# Side-chain changes in a minibinder for a cyclic diguanosine monophosphate-binding protein

The target is a cyclic diguanosine monophosphate-binding protein from Gammaproteobacteria.

Target sequence: MSEHRHFTRIEFDADTRISQGEDVWSVELIDISLNGVLFKQPENWLINPGKALFVNIHLSDQNIIKMECQLVHTTEEEVGCQCKHIDLDSITLLKRLVELNVGSEEMLERELSALIQ

Starting binder sequence: PSFKERFEELLKKLGEKGEKLQKLGQLIYLYGTEEEAEEVIETLMGNNMSNEEMKNYMVKALREWAKAQ

The predicted pose of the binder on its target:
């Protein structure tokens, strides 16, 4: 695990919620990028894998990173989702988190590899 | 117009050309400083570039920025 890719301790307290329809789960975020999110599988995780998952990361009452994602994989421990839509306001917030990671070349190449193939 | 507004316009035009180009534009916004991203806006909006040329420009810029850090 690399602290250089992730949040400060204050920002790691962010309340992360996953929703699908009327179902909502509070989750422990493992990783986030423009390509998607990885989080620990929460209790009572029962979703429709063909429907969008909406990820809301509450940095504060007024600063919420919002992503529309598609499920990519699920294990007993982790859920990985691919980002399908994100607006510039959310990218601005994400940029602040990425700026706290020194030497982000590995993170960038991971993003590019997923995109370019 | 503000930097954000100009970048939103760029992303709209990239999206009309393809999802992959729009995603590259989002990476430019995420990883570039405002000054670096403004240069990208000027280049992509101010030149007649093919999709392949735009892709190669943005990928090269992103990689150069990552190495400079």
């Amino acid at each position: 695990m690399s602290e250089h890719r992730h949040f400060t301790r204050i920002e790691f307290d962010a309340d992360t919620r996953i929703s699908q329809g009327e179902d909502v789960w509070s989750v422990e975020l493992i990783d986030i990028s423009l390509n998607g999110v990885l989080f620990k599988q929460p209790e009572n995780w029962l979703i429709n894998p063909g429907k969008a998952l909406f990820v809301n990361i509450h940095l504060s009452d007024q600063n919420i990173i919002k992503m529309e994602c598609q499920l990519v994989h699920t294990t007993e421990e982790e859920v990985g989702c691919q980002c399908k839509h994100i607006d510039l306001d959310s990218i601005t917030l994400l940029k602040r988190l990425v700026e706290l990671n020194v030497g982000s070349e590995e993170m960038l190449e991971r993003e590019l590899s997923a995109l370019i193939q | 117009p503000s930097f954000k507004e100009r970048f939103e316009e760029l992303l709209k035009k990239l999206g009309e050309k393809g999802e992959k180009l729009q995603k590259l534009g989002q990476l430019i916004y995420l990883y570039g400083t405002e000054e670096e991203a403004e240069e990208v806006i000027e280049t992509l909006m101010g030149n007649n570039m093919s999709n392949e040329e735009m892709k190669n420009y943005m990928v090269k810029a992103l990689r150069e920025w990552a190495k400079a850090q």

All structures here are predicted, and every binding outcome is computed from them rather than measured.

## E8A and L24R

How does the starting binder respond to E8A with L24R? It is predicted to bind far worse. Binder Glu8 originally touches target Leu88, and binder Leu24 meets target Leu115. Arginine may suit that nonpolar contact poorly, but the variant cannot be placed reliably, and neither mutation is isolated.

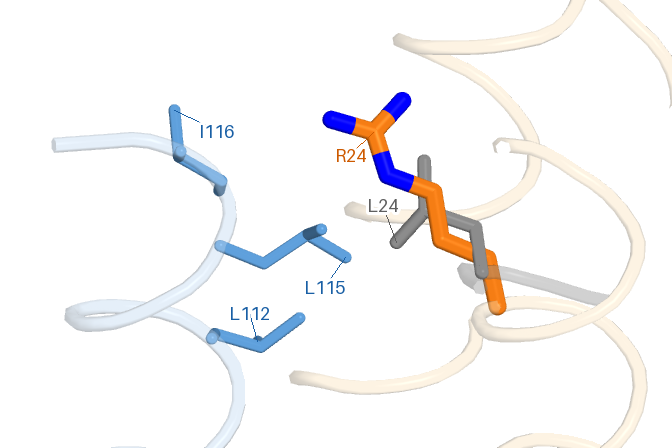
L24R laid onto the earlier pose near target Leu112, Leu115 and Ile116, with the old side chain gray, the new one orange and target residues blue. Each close-up shows one of several predicted models, with close polar atoms joined by dashes; the discussion ignores those that don't recur across predictions.

## K23E and L62V

What do K23E and L62V do together? The ranking hardly moves, and the starting design remains the incumbent. Binder position 23 loses its hydrogen bond to the target's Cys83 backbone, which glutamate cannot donate. New contacts may compensate: binder Val62 and Leu27 reach target Leu112, and binder Tyr31 hydrogen-bonds to target Glu111.

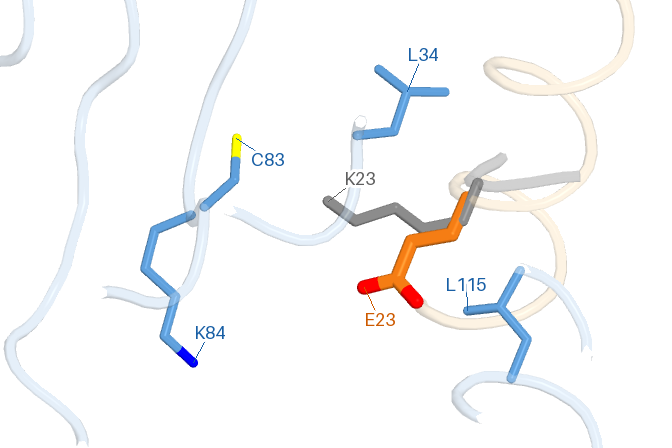
K23E beside target Leu34, Cys83, Lys84 and Leu115.

## A61V

Does A61V, in helix 4, matter? It is predicted to strengthen binding greatly and becomes the incumbent. Neither side chain steadily touches the target, so the effect is probably indirect, perhaps through packing within the binder. Binder Leu27 and Leu62 gain target Leu112, and binder Tyr31 bonds to target Glu111, while some other contacts disappear. The previous variant makes similar gains without benefit, so contacts alone do not explain this.

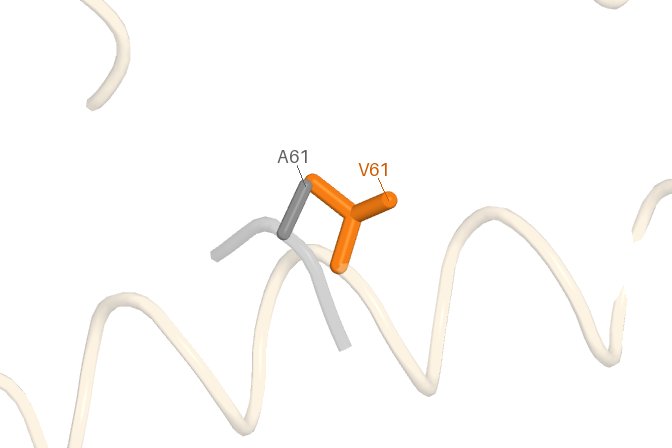
A61V, with no target residue near enough to draw.

## Y29N

What follows from Y29N in helix 2? The variant ranks far lower than the A61V incumbent. Binder Tyr29 lies against target Leu88, Ile91 and Thr92, hydrogen-bonding to Thr92 and, through its backbone, to target Lys95. Asparagine is probably too short and polar to cover this patch, and no dependable binding arrangement emerges.

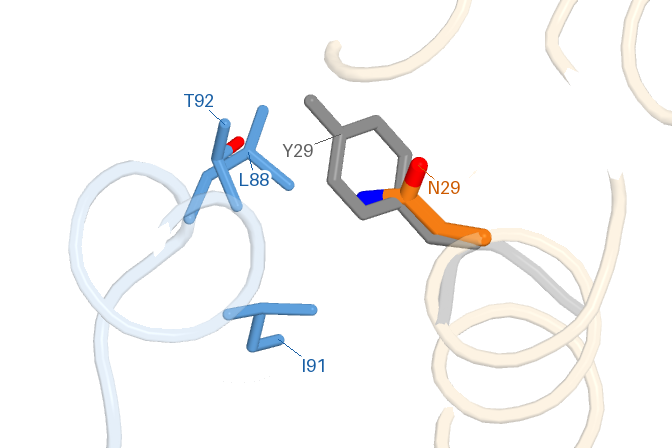
Y29N beside target Leu88, Ile91 and Thr92.

## Q26M and Y31V

How do Q26M and Y31V fare in helix 2? They are predicted to destabilize the complex severely. Binder Met26 adds target Leu34 and Ile86 to its Ile91 contact. Binder Val31, however, abandons tyrosine's contacts with target Val98, Met107, Leu108 and Glu111, meeting target Arg5 and Phe7 instead. Losing the ring and its hydroxyl is a plausible cause, though methionine may contribute.

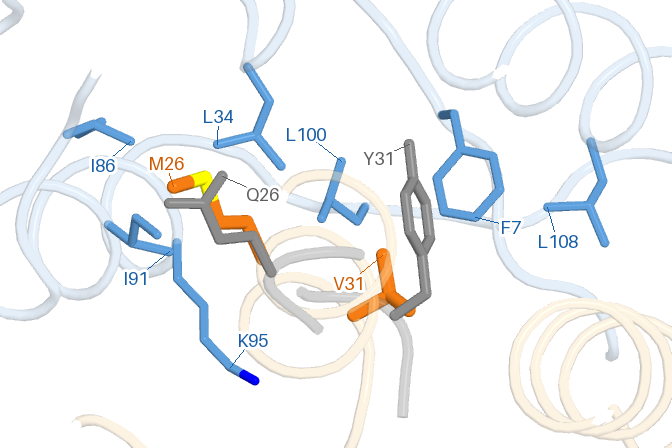
Y31V and Q26M among target Phe7, Leu34, Ile86, Ile91 and Leu108.

## E8D and L62K

What is the effect of E8D with L62K? The pair is computed to be highly unfavorable, leaving the binder's placement uncertain. In the incumbent, binder Glu8 meets target Leu88, and binder Leu62 rests on target Leu108 and Leu112. A charge between these last leucines could be costly, as could shortening position 8.

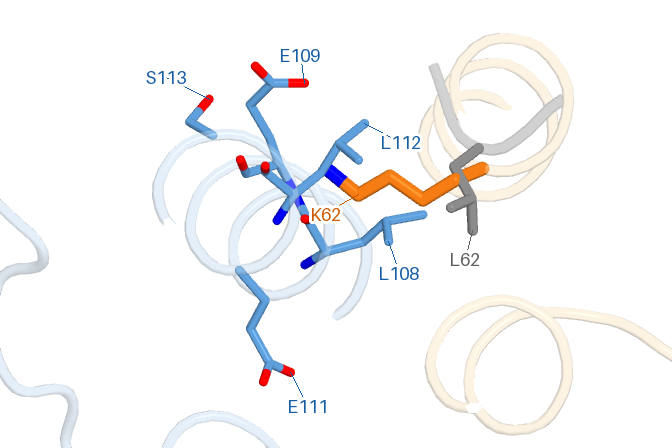
L62K laid onto the earlier pose near target Leu108, Glu109 and Leu112.

## L27A

Where does L27A rank? It ranks lower than the incumbent. Binder Leu27, in helix 2, spans target Leu34, Glu111 and Leu112, whereas alanine only grazes Leu34. The lost packing apparently outweighs a new hydrogen bond from binder Lys20 to the target's Gln117 backbone.

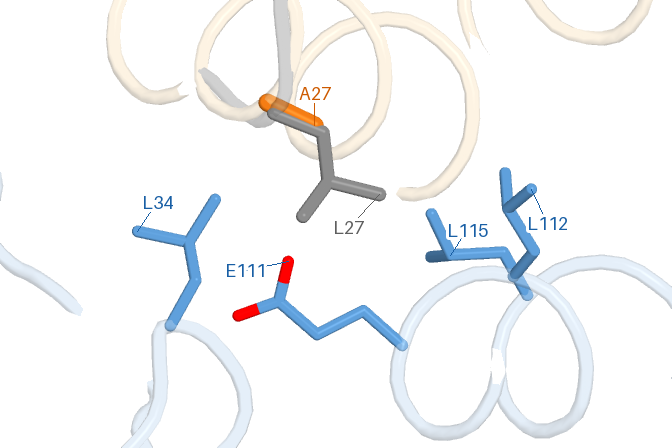
L27A beside target Leu34, Glu111 and Leu112.

## A66K

What does A66K do near the end of helix 4? It is predicted to weaken binding. Binder Ala66 touches target Leu108, while lysine meets target Glu109 instead. Those charges are complementary, but losses elsewhere may matter more: binder Lys4 leaves target Leu88, and binder Leu27 leaves target Leu112.

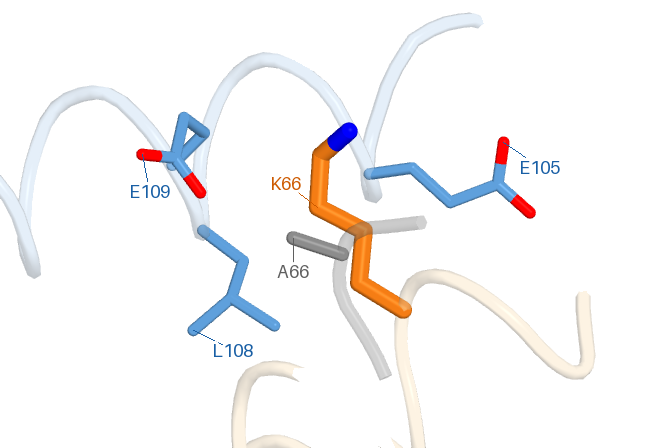
A66K beside target Glu105, Leu108 and Glu109.

## F7M

Does F7M, in helix 1, change the prediction? The ranking is essentially unchanged, so the incumbent stays. Binder Phe7 only brushes target Leu88, and methionine makes no lasting target contact, suggesting that there is little to lose here.

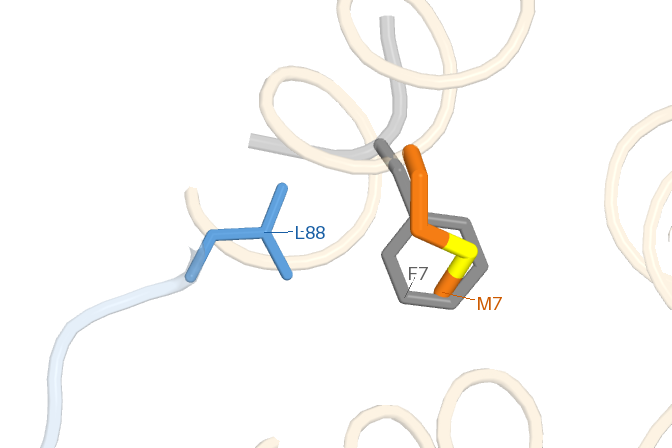
F7M near target Leu88.

## L30A and A66K

What happens when L30A accompanies A66K? The variant is predicted to bind worse. Binder Ala30 keeps target Lys95 but loses leucine's contacts with target Leu34, Ile91 and Leu94, and binder Tyr29 loses its hydrogen bonds. Binder Lys66 now forms a salt bridge with target Glu109. Since A66K is unfavorable alone, the cost of L30A remains unclear.

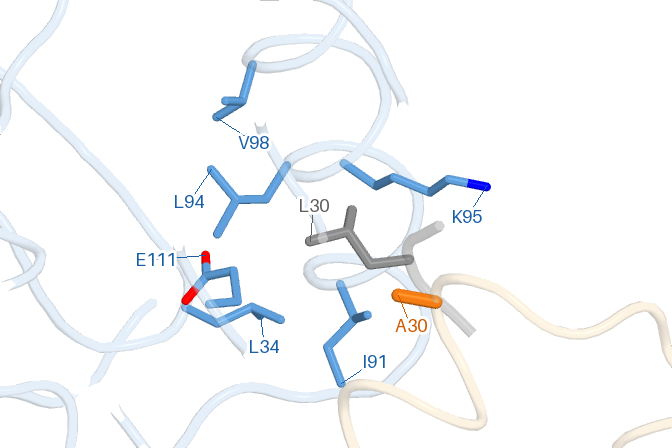
L30A among target Leu34, Ile91, Leu94 and Lys95.

## Y31W and V59Y

How do the larger side chains of Y31W and V59Y fare? Together they are computed to be unfavorable. Binder Trp31 retains target Val98, Met107 and Leu108 but lacks the hydrogen bond to target Glu111. Binder Tyr59 sits more firmly on target Leu112 and Ile116, yet binder Leu27 loses Leu112 and binder Leu62 loses Leu108. The added bulk may displace neighboring contacts.

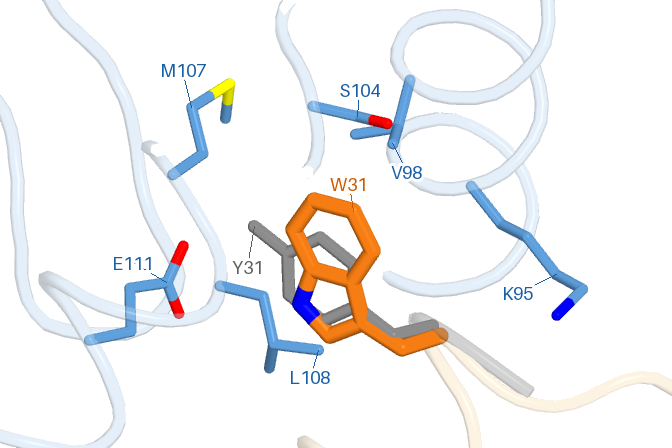
Y31W among target Val98, Met107, Leu108 and Glu111.

## K4Y and F7M

What happens when K4Y accompanies F7M? The pair is predicted to stabilize the complex, and both mutations join A61V in the incumbent. Binder Tyr4 keeps contact with target Leu88 and replaces lysine's salt bridge to target Asp89 with hydrogen bonds to that residue's side chain and backbone. Binder Met7 merely skims Leu88. Because F7M alone is neutral, tyrosine probably supplies the gain.

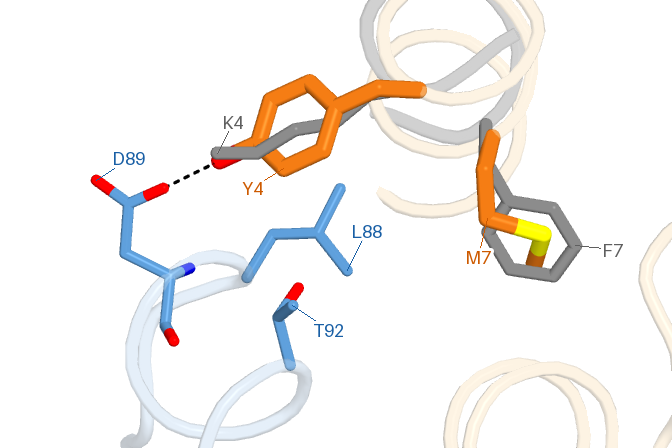
K4Y and F7M near target Leu88, Asp89 and Thr92.

## K23L

How does K23L compare with this new incumbent? It ranks lower. Binder Leu23 keeps target Leu115 and adds target Leu34, but cannot hydrogen-bond to the target's Cys83 backbone. That bond also disappears in the neutral K23E/L62V variant, so the accompanying loss of contact between binder Leu27 and target Leu112 may matter too.

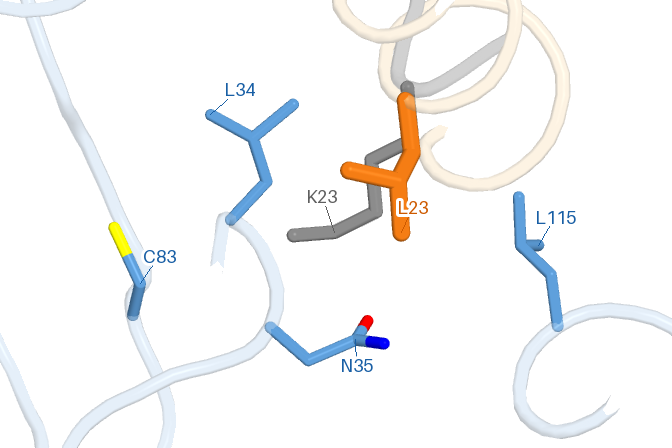
K23L beside target Leu34, Cys83 and Leu115.

## Y4V and W65F

What results from Y4V with W65F? Binding is predicted to weaken. Binder Val4 scarcely reaches target Leu88 and loses the hydrogen bonds to target Asp89. Binder position 65 has only glancing contact with target Leu108 before and after. Position 4 thus seems the likelier cause, although it is not isolated.

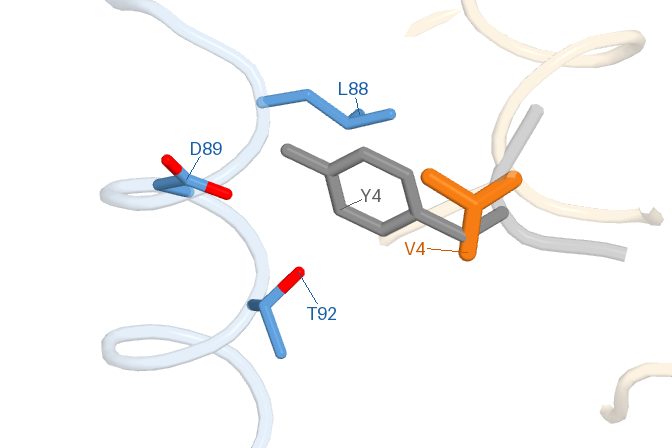
Y4V near target Leu88, Asp89 and Thr92.

## E8I

What does E8I do in helix 1? It is predicted to destabilize the complex. Binder Glu8 rests against target Leu88, which isoleucine hardly reaches. Although more hydrophobic, the branched side chain may lack glutamate's reach and flexibility.

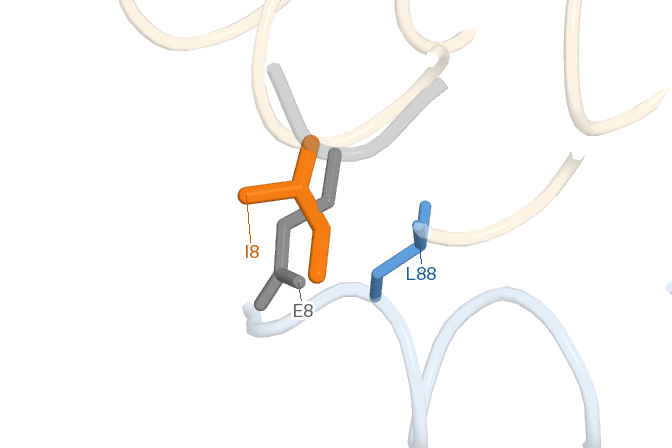
E8I near target Leu88.

## L27M

Does L27M shift the ranking? It comes out about level, and the incumbent is retained. Binder Met27 preserves leucine's contacts with target Leu34, Glu111 and Leu112. Taken with L27A, this suggests that nonpolar bulk matters more here than exact shape.

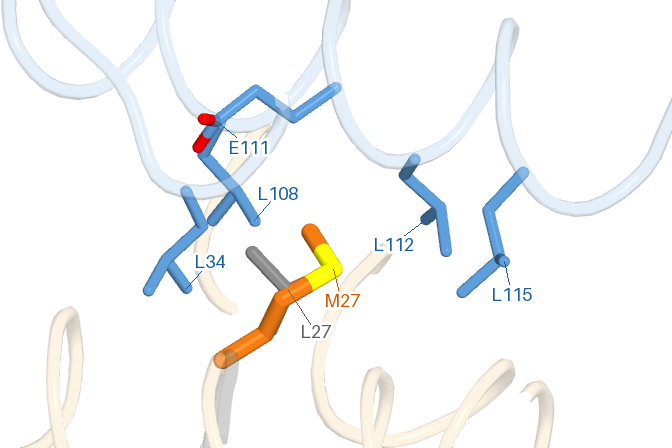
L27M among target Leu34, Glu111 and Leu112.

## M7F and K67A

What do M7F and K67A change? Predicted binding stays much the same, and neither is carried forward. Binder position 7 grazes target Leu88 with either side chain, while binder position 67 has no persistent target contact as lysine or alanine.

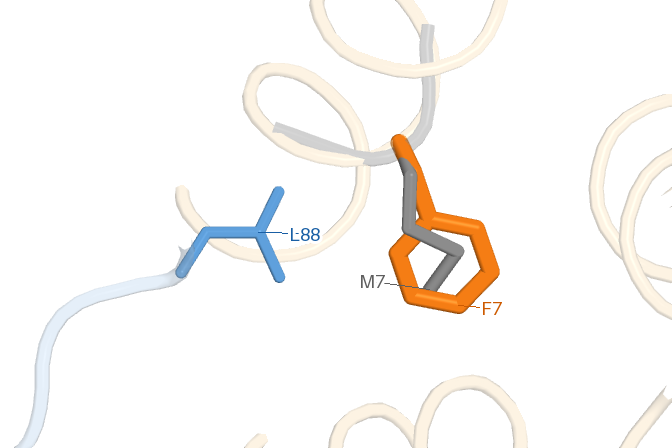
M7F near target Leu88.

## What the predictions favor

The best design carries K4Y, F7M and A61V. It is predicted to bind far better than the start, with a confidently modelled interface.

Final binder sequence: PSFYERMEELLKKLGEKGEKLQKLGQLIYLYGTEEEAEEVIETLMGNNMSNEEMKNYMVKVLREWAKAQ

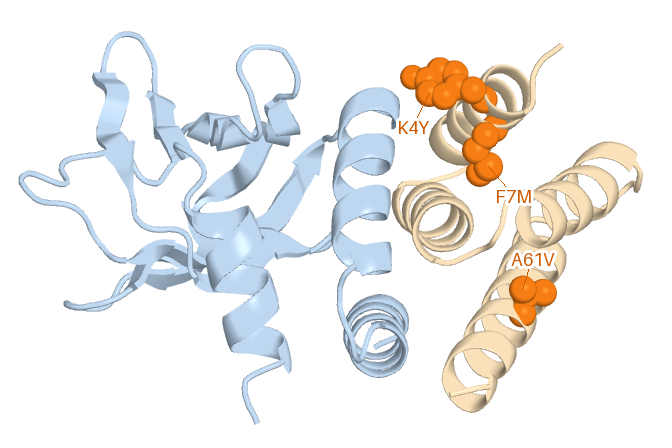
The final complex, with the target pale blue, the binder pale orange and side chains that differ from the start as orange spheres.

Binder helix 2 carries most of the interface. The predictions favor leucine or methionine at position 27 and tyrosines at 29 and 31, whose rings cover nonpolar surface while they hydrogen-bond to target Thr92 and Glu111. Binder Leu30 covers the patch around target Ile91 and Leu94, and lysine is preferred to leucine at binder position 23.

In helix 1, the predictions favor binder Tyr4 against target Leu88 and Asp89, with binder Glu8 alongside, while position 7 accepts phenylalanine or methionine. In helix 4, they favor binder Val61 away from direct contact, a nonpolar residue at 62 facing target Leu108 and Leu112, and alanine over lysine at 66.

They disfavor trimming binder Leu27 or Tyr29 and placing isoleucine at 8. Paired mutations also caution, less conclusively, against replacing binder Tyr31 or putting positive charges at 24 and 62, where the target presents leucines.